# Mutating a minibinder against a Pacificibacter LprI domain protein

The target is a lysozyme inhibitor LprI N-terminal domain-containing protein from Pacificibacter, and the sequence used here may be just one of its domains.

Target sequence: MKRLVFIGVLALMPSTGFADDAVLPPQEQVETCLMSQAQSGGPSISCINEAQGSCIQFISDAPQAALLCFLDAQKVWTNYIGARMDFVLEKGGDDLAAVAGIEVKFDLLQNKLQCQRMSELTMLRAAPTEQTQITAARCDATANGLVFAKLVAQSENLK

The starting design is an 88-residue minibinder: SNVDIKELLKVIGRSIELAGEETGQEALGKEARKTYEEKVEAAKKENGGKISVEEALEILQEVVEENKDNPDLFEALQELFELLSKPN

Predicted structure:
Amino acid sequence: MKRLVFIGVLALMPSTGFADDAVLPPQEQVETCLMSQAQSGGPSISCINEAQGSCIQFISDAPQAALLCFLDAQKVWTNYIGARMDFVLEKGGDDLAAVAGIEVKFDLLQNKLQCQRMSELTMLRAAPTEQTQITAARCDATANGLVFAKLVAQSENLK
Amino acid sequence: SNVDIKELLKVIGRSIELAGEETGQEALGKEARKTYEEKVEAAKKENGGKISVEEALEILQEVVEENKDNPDLFEALQELFELLSKPN
């Protein structure tokens, strides 16, 4: 009698609130918001702004924390893009994932360049301030969030 | 002003880990974050589950000093501490 040893992933260690806490909500929560907005004809950026609520709350009272929060949010969006690309590969296959990957790389570069141009234009009009840095960091994070939103929308049929 | 200390502690912990990634010291950054989080939890236990912003920054400074032997990570962590210690 052979027993199938199903070694489940039972190595989920209890995490402290800091070890598991990202500055953004879990990826599935953001995806749920994006799907709901798509169904209601609402804008995807409202889901990105909602997800970044933890960072936004610091802008007035703890601007250095806001800056750091948006820098981290930018990274977290990149991780969510990576995880969604893995889903696209798994459900959509190599050809679809290759095309989507090219699109993501192009969008990330284009968005970074656009945020840099807007920051430079702002500095031509006024001396840079702490809020100028925060605005630039928020632009970069939001742009990555919108790349994630576009990827989710383009792959929604793979559920 | 009412800074949400729970969210600030998250920002600090994530920023320590990011400093490790940006300096090519990912493993050391993760260890530094773990040390920071353990010290925060120990401080909370001594203070009835609460911690102030000043106590969190003192803990961050301790973690910075514990990493002096890694110059790249130390410098990034020192910059993090100095940024967060600026007056608002």
């Amino acid at each position: 009698m052979k027993r199938l040893v199903f070694i489940g992933v039972l190595a989920l260690m209890p995490s402290t609130g800091f070890a598991d806490d990202a500055v953004l909500p879990p990826q599935e929560q953001v995806e749920t918001c994006l799907m709901s907005q798509a169904q209601s004809g609402g804008p995807s950026i409202s889901c990105i702004n909602e997800a970044q609520g933890s960072c936004i709350q610091f802008i007035s009272d703890a601007p250095q924390a806001a800056l750091l929060c948006f820098l981290d949010a930018q990274k977290v969006w990149t991780n969510y893009i990576g995880a969604r690309m893995d889903f696209v590969l798994e459900k959509g296959g190599d050809d679809l994932a290759a095309v989507a990957g090219i699109e993501v790389k192009f969008d990330l570069l284009q968005n970074k360049l656009q945020c840099q141009r807007m920051s430079e234009l702002t500095m031509l009009r006024a001396a840079p301030t702490e809020q100028t840095q925060i605005t630039a960091a928020r632009c970069d994070a939001t742009a990555n969030g919108l790349v994630f939103a576009k990827l989710v929308a383009q792959s929604e049929n793979l559920k | 002003s009412n800074v949400d200390i729970k969210e600030l502690l998250k920002v600090i912990g994530r920023s320590i880990e990011l400093a490790g990634e940006e300096t090519g010291q990912e493993a050391l950054g993760k260890e530094a974050r773990k040390t920071y989080e353990e010290k925060v939890e120990a401080a909370k236990k001594e203070n009835g589950g609460k911690i102030s912003v000043e106590e969190a920054l003192e803990i961050l400074q301790e973690v910075v000093e514990e990493n002096k032997d890694n110059p790249d990570l130390f410098e990034a962590l020192q910059e993090l501490f100095e940024l967060l210690s600026k007056p608002n």

The site on the target is mostly helical, running from Ser54 to Val76, with an adjoining loop from Asp20 to Val23. It offers nonpolar side chains such as Phe58 and Leu68 alongside charged ones such as Asp21, Asp72 and Lys75.

Every structure and binding outcome here is computed, and none has been measured. Each trial makes one mutation in the best design so far, called the reference, and is judged against it.

## Trial 1: Glu7Met

Glu7, in the binder's first helix, hydrogen-bonds to target Ser54 and rests against Phe58. Could Glu7Met weaken the interaction with the target?

Result: Unlikely; it is predicted to strengthen it greatly. Met7 gives up the hydrogen bond but packs against target Val23, Ser54 and Phe58, and binder Arg14 gains a salt bridge to target Asp21. A flexible, nonpolar side chain probably suits this largely greasy patch better than a carboxylate, which is costly to strip of water. This design becomes the reference.

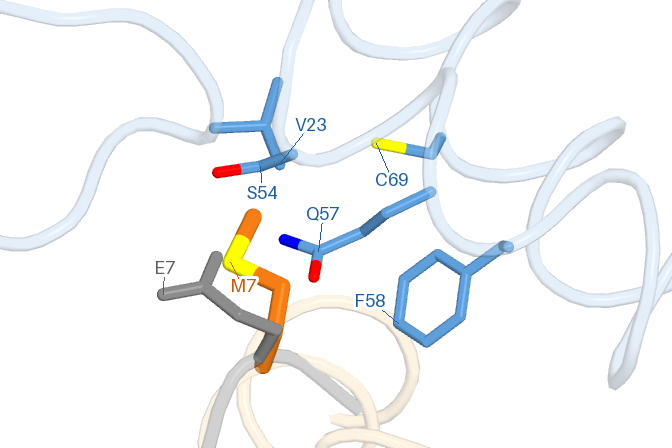
Glu7Met beside target Val23, Ser54 and Phe58, with the old side chain in gray, the new one in orange and target residues in blue. Only one of the repeated predictions is pictured each time, with dashes for its possible hydrogen bonds; the text counts only contacts that most of the models share.

## Trial 2: Leu84His

Leu84, in the binder's fourth helix, lies against target Gln64 and Leu68. Does Leu84His weaken the modelled interaction?

Result: Yes, it is predicted to weaken it sharply. His84 still touches target Leu68 and trades Gln64 for Ala65. A flat, polar ring is probably a poor replacement for leucine on this nonpolar surface. Leu84 stays.

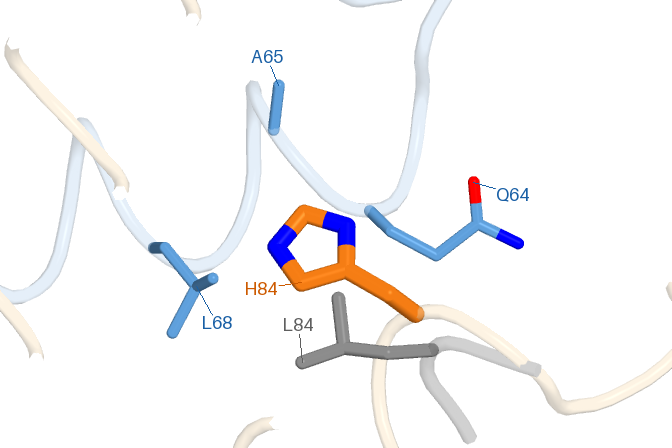
Leu84His with target Gln64, Ala65 and Leu68.

## Trial 3: Met7Gln

Met7, in the binder's first helix, contacts target Val23, Ser54 and Phe58. Does Met7Gln do anything to predicted binding?

Result: Yes, it weakens the computed interaction greatly. Gln7 restores the hydrogen bond to target Ser54 and keeps Phe58, but loses Val23. Glutamine is uncharged and still fares poorly, which suggests that methionine's advantage over glutamate lies in nonpolar packing more than in the removal of a charge. Met7 stays.

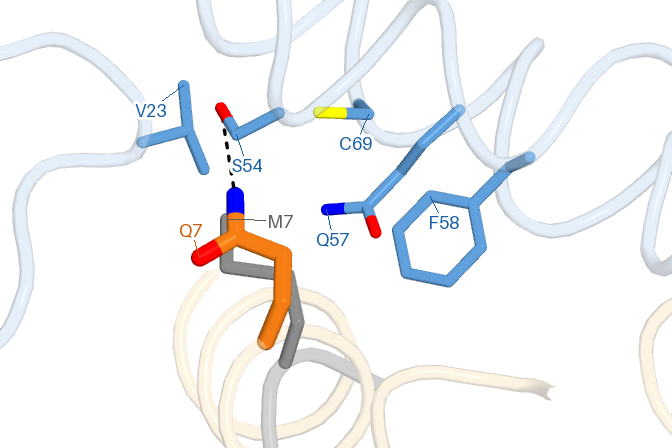
Met7Gln with target Val23, Ser54 and Phe58.

## Trial 4: Leu84Asn

Leu84Asn again replaces the binder's fourth-helix leucine that touches target Gln64 and Leu68. Which bin does it belong in: stronger binder, weaker binder or no change?

Result: A much weaker predicted binder. Asn84 only grazes target Gln64, Ala65 and Leu68, and binder Asn88 loses its contact with target Pro63. With histidine and asparagine both faring badly, the position appears to need a hydrophobic side chain. The mutation is dropped.

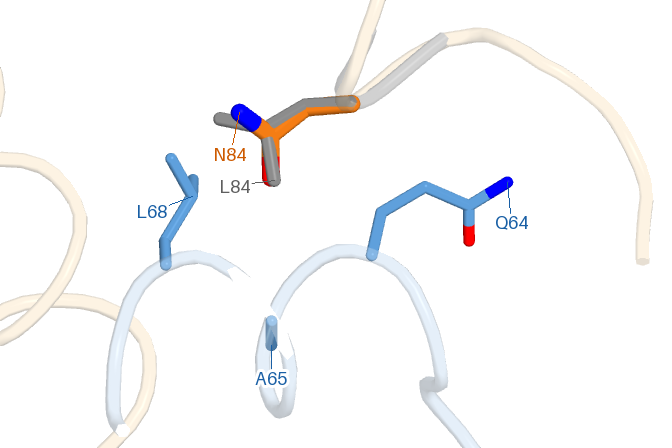
Leu84Asn with target Gln64, Ala65 and Leu68.

## Trial 5: Leu80Tyr

One turn earlier in the binder's fourth helix, Leu80 also leans on target Leu68. How would Leu80Tyr change the interaction?

Result: It is expected to weaken it greatly. Tyr80 still touches target Leu68, but binder Arg14 loses its salt bridge to target Asp21, and binder Leu18 comes away from target Asp72 and Lys75. The larger ring may disturb how the binder's helices sit on the site. Leu80 stays.

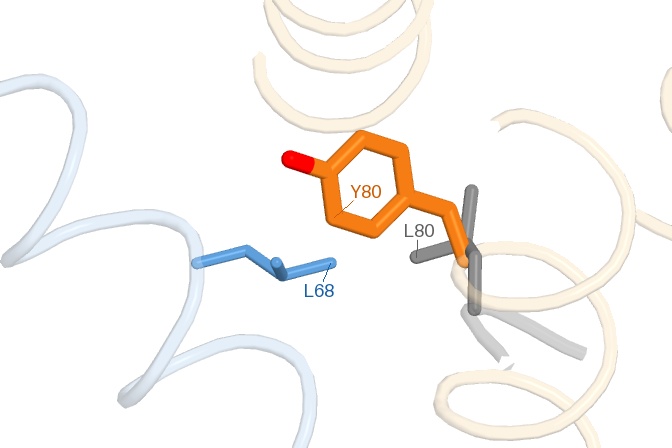
Leu80Tyr with target Leu68.

## Trial 6: Glu21Arg

Glu21, in the binder's first helix, forms a salt bridge with target Lys75. In predicted binding, is Glu21Arg an improvement or a regression?

Result: Neither; it is computed to perform on par with the reference. Arg21 makes no lasting contact with the target. Since even a charge reversal is tolerated, the bridge probably contributes little, as is common for ion pairs exposed to water. The reference keeps Glu21.

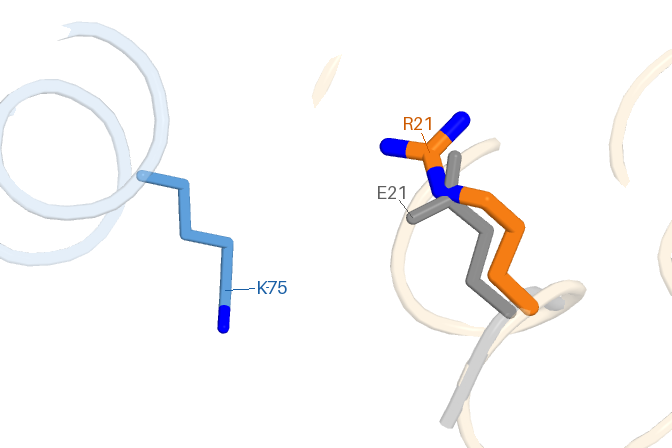
Glu21Arg with target Lys75.

## Trial 7: Asn88Tyr

Asn88, in the loop that ends the binder, hydrogen-bonds to the backbone of target Asp61 and touches Pro63. Could Asn88Tyr weaken the interaction?

Result: Yes, it is predicted to weaken it. Tyr88 spreads across target Ala62, Pro63 and Gln64, but the backbone hydrogen bond is gone. The added surface apparently fails to repay the loss of a polar contact that may hold the binder's tail in place. Asn88 stays.

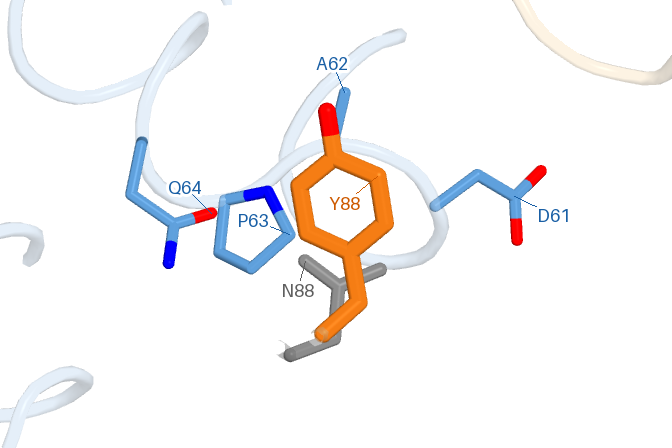
Asn88Tyr with target Asp61, Ala62, Pro63 and Gln64.

## Trial 8: Asp4Ser

Asp4, in the loop before the binder's first helix, only brushes target Gln57 and Phe58. Does Asp4Ser weaken the modelled interaction?

Result: Yes, the predicted interaction is much weaker. Ser4 still skims target Phe58, and so small a change in contacts does not explain the loss. An effect on the start of the binder's helix is possible but speculative. Asp4 stays.

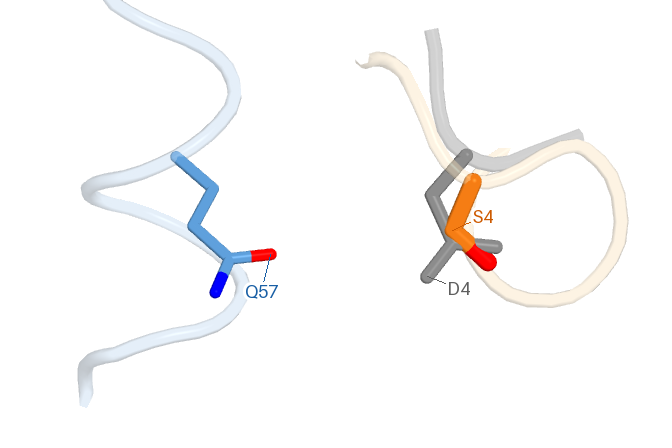
Asp4Ser with target Gln57.

## Trial 9: Lys10Arg

Lys10, in the binder's first helix, hydrogen-bonds to the backbone of target Asp20 and Ala22 and lies against Asp21. Does Lys10Arg do anything to predicted binding?

Result: Not really; it is computed to be neutral. Arg10 keeps these contacts and adds packing against target Ala22. Either long, positive side chain seems able to serve the backbone carbonyls of this acidic loop. The reference keeps Lys10.

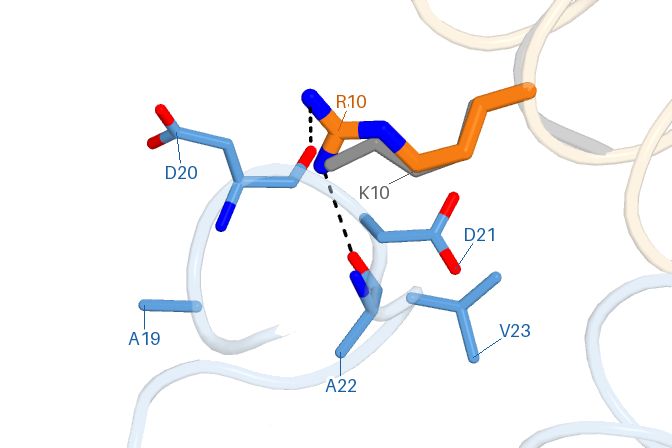
Lys10Arg with target Asp20, Asp21 and Ala22.

## Trial 10: Leu8Ile

Leu8, in the binder's first helix, sits against target Phe58. Does Leu8Ile sort as a stronger binder, a weaker binder or no change?

Result: A far weaker predicted binder. Ile8 still touches target Phe58, although binder Val3 loses contact with target Asp61. The two side chains are equal in size, so shape is the likely cause: isoleucine branches next to the backbone, where it may crowd the helix or meet the target's ring less well. The mutation is dropped.

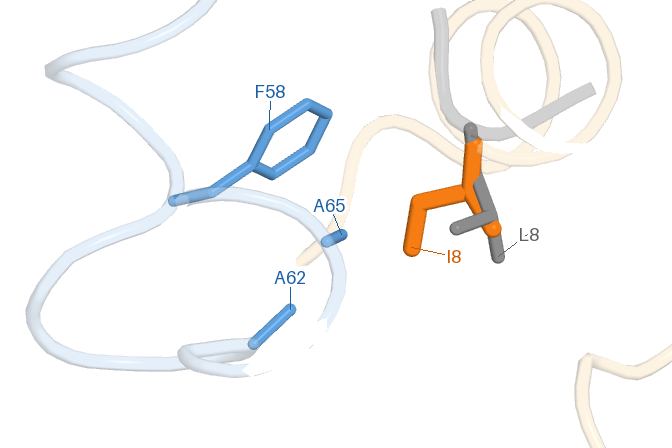
Leu8Ile with target Phe58, Ala62 and Ala65.

## Trial 11: Leu18Met

Leu18, in the binder's first helix, packs against target Asp72 and Lys75. How would Leu18Met change the interaction?

Result: It is expected to strengthen it. Met18 touches only target Asp72, and binder Leu83 and Asn88 lose their packing against target Leu67 and Pro63, respectively. The contacts therefore do not account for the gain, though an unbranched side chain may settle more easily here. This design, carrying Met7 and Met18, becomes the reference.

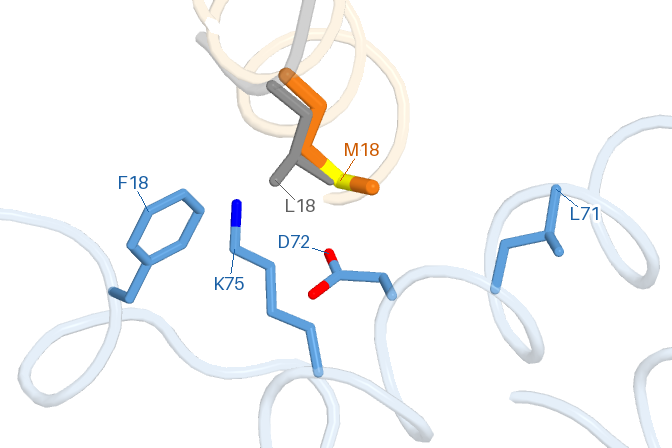
Leu18Met with target Leu71, Asp72 and Lys75.

## Trial 12: Leu83Tyr

Leu83, in the binder's fourth helix, contacts target Gln64 and Leu68. In predicted binding, is Leu83Tyr an improvement or a regression?

Result: A regression in the prediction. Tyr83 keeps both contacts, reaches target Leu67 and hydrogen-bonds to Glu130. Elsewhere, however, binder Val3 parts from target Asp61 and binder Leu8 from target Phe58. Making room for the ring seems to shift the binder, costing more than the local gains return. Leu83 stays.

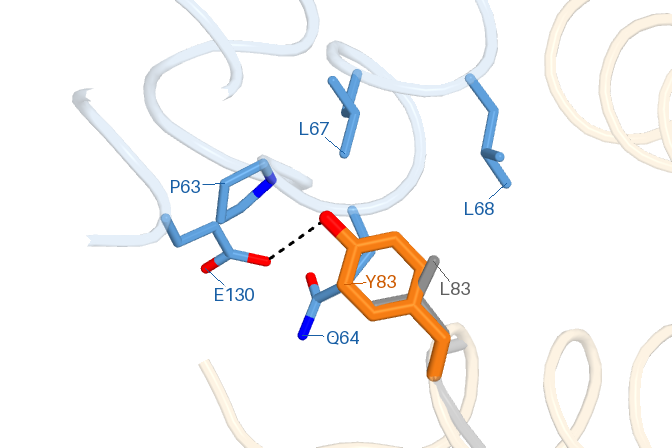
Leu83Tyr, with the old binder laid onto the new pose, beside target Gln64, Leu67, Leu68 and Glu130.

## Trial 13: Arg33Phe

Arg33, in the binder's second helix, forms a salt bridge with target Asp21. Could Arg33Phe weaken the interaction?

Result: Yes, it is predicted to weaken it severely. Phe33 hardly reaches target Asp21. Binder Arg14 also loses its bridge to that aspartate, and binder Lys10 its hydrogen bond to the backbone of target Ala22. These positive residues probably hold the target's loop as a group, a job an uncharged ring cannot share. Arg33 stays.

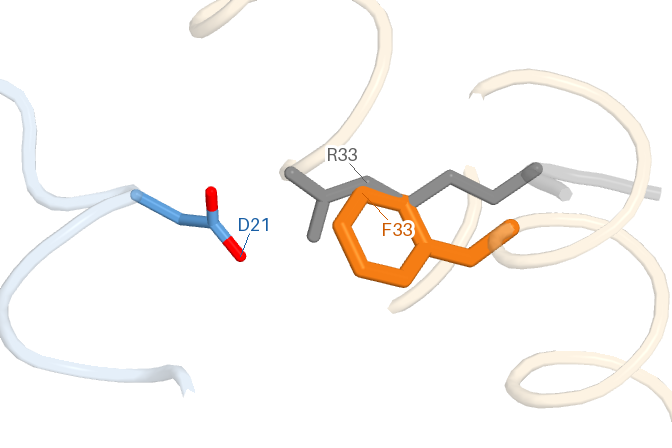
Arg33Phe with target Asp21.

## Trial 14: Leu80Tyr with Met18 present

Leu80, in the binder's fourth helix, still rests on target Leu68 in the current reference. Does Leu80Tyr weaken the modelled interaction in this setting?

Result: Yes, the predicted loss is again large. Tyr80 keeps target Leu68, but binder Val11 loses it, and binder Lys10 lets go of target Asp21 and Ala22. In both backgrounds the first helix sheds contacts, which supports the idea that tyrosine is too bulky here. Leu80 stays.

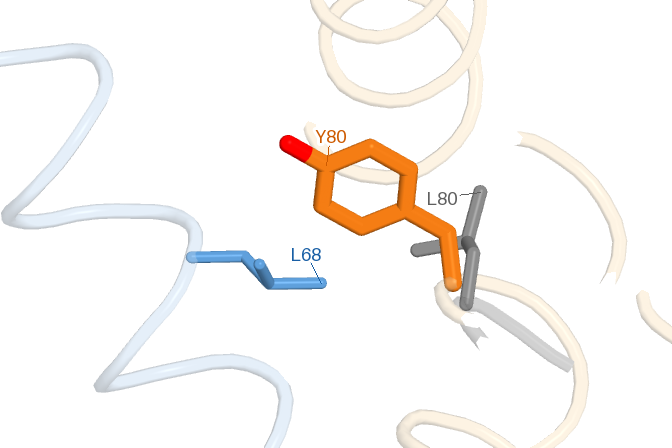
Leu80Tyr with target Leu68.

## Trial 15: Leu8Tyr

Leu8, in the binder's first helix, still has target Phe58 as its partner. Does Leu8Tyr do anything to predicted binding?

Result: Yes, it strengthens the computed interaction. Tyr8 keeps target Phe58 and extends to Ala65, with no contacts lost elsewhere. The small alanine probably leaves room for a ring, and tyrosine, like leucine, lacks isoleucine's branch beside the backbone. Tyr8 joins Met7 and Met18 in the new reference.

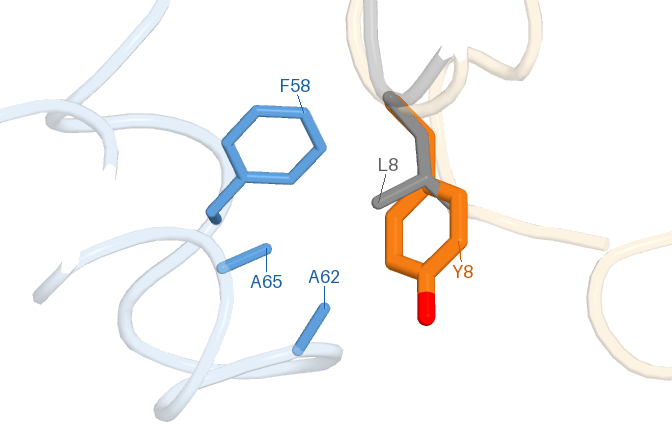
Leu8Tyr with target Phe58, Ala62 and Ala65.

## Trial 16: Arg14Leu

Arg14, in the binder's first helix, packs against target Asp21 and Asp72 and forms salt bridges with both. Which bin fits Arg14Leu: stronger binder, weaker binder or no change?

Result: A weaker predicted binder. Leu14 touches both aspartates and target Ala22, but cannot pair with a charge. It probably shields the carboxylates from water while offering them no polar partner. Arg14 stays.

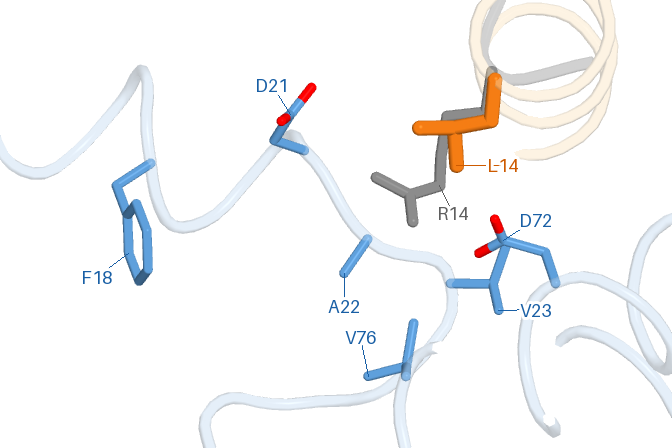
Arg14Leu with target Asp21, Ala22 and Asp72.

## Trial 17: Lys10Arg with Tyr8 and Met18 present

Lys10, in the binder's first helix, now lies against target Asp21 and Val23 and hydrogen-bonds to the backbone of Ala22. How would Lys10Arg change the interaction here?

Result: It is not expected to change it appreciably. Arg10 adds a hydrogen bond to the backbone of target Asp20 and packs against Ala22 in place of Val23. Once more the two basic residues appear interchangeable, and the reference keeps Lys10.

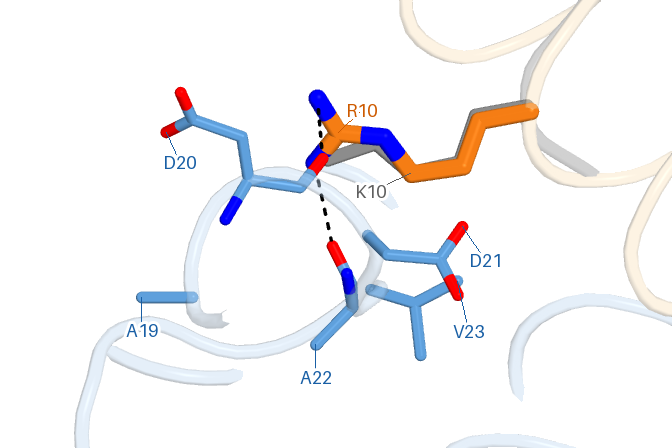
Lys10Arg with target Asp20, Asp21, Ala22 and Val23.

## What the target wants from a binder

The best design overall carries Glu7Met, Leu8Tyr and Leu18Met. It is predicted to bind far better than the starting design, and its interface is modelled with confidence.

Final sequence: SNVDIKMYLKVIGRSIEMAGEETGQEALGKEARKTYEEKVEAAKKENGGKISVEEALEILQEVVEENKDNPDLFEALQELFELLSKPN

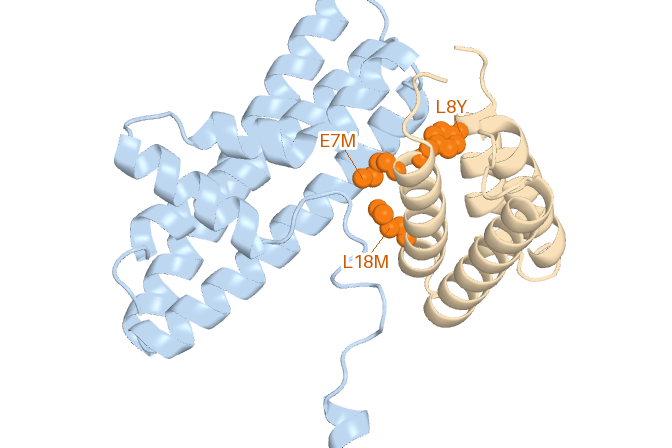
The whole final complex, with the target in pale blue, the binder in pale orange and the side chains that differ from the start as orange spheres.

The predictions favor nonpolar packing around target Phe58 and Leu68. Near Phe58, that means methionine at binder position 7, reaching target Val23, and tyrosine at position 8, reaching target Ala65. Around Leu68, it means leucines at binder positions 80, 83 and 84, alongside Val11. Methionine is also preferred to leucine at binder position 18, for reasons that remain unclear.

Around target Asp21 and Asp72, the predictions favor positive charge: arginine at binder positions 14 and 33, and either lysine or arginine at 10. They also favor keeping binder Asp4 and Asn88, while the bridge from binder Glu21 to target Lys75 looks dispensable.

The changes they disfavor in the binder are polar side chains at 7 or 84, isoleucine at 8, tyrosine at 80, 83 or 88, and nonpolar replacements for Arg14 or Arg33. An added contact appears to help only when the rest of the interface can stay in place.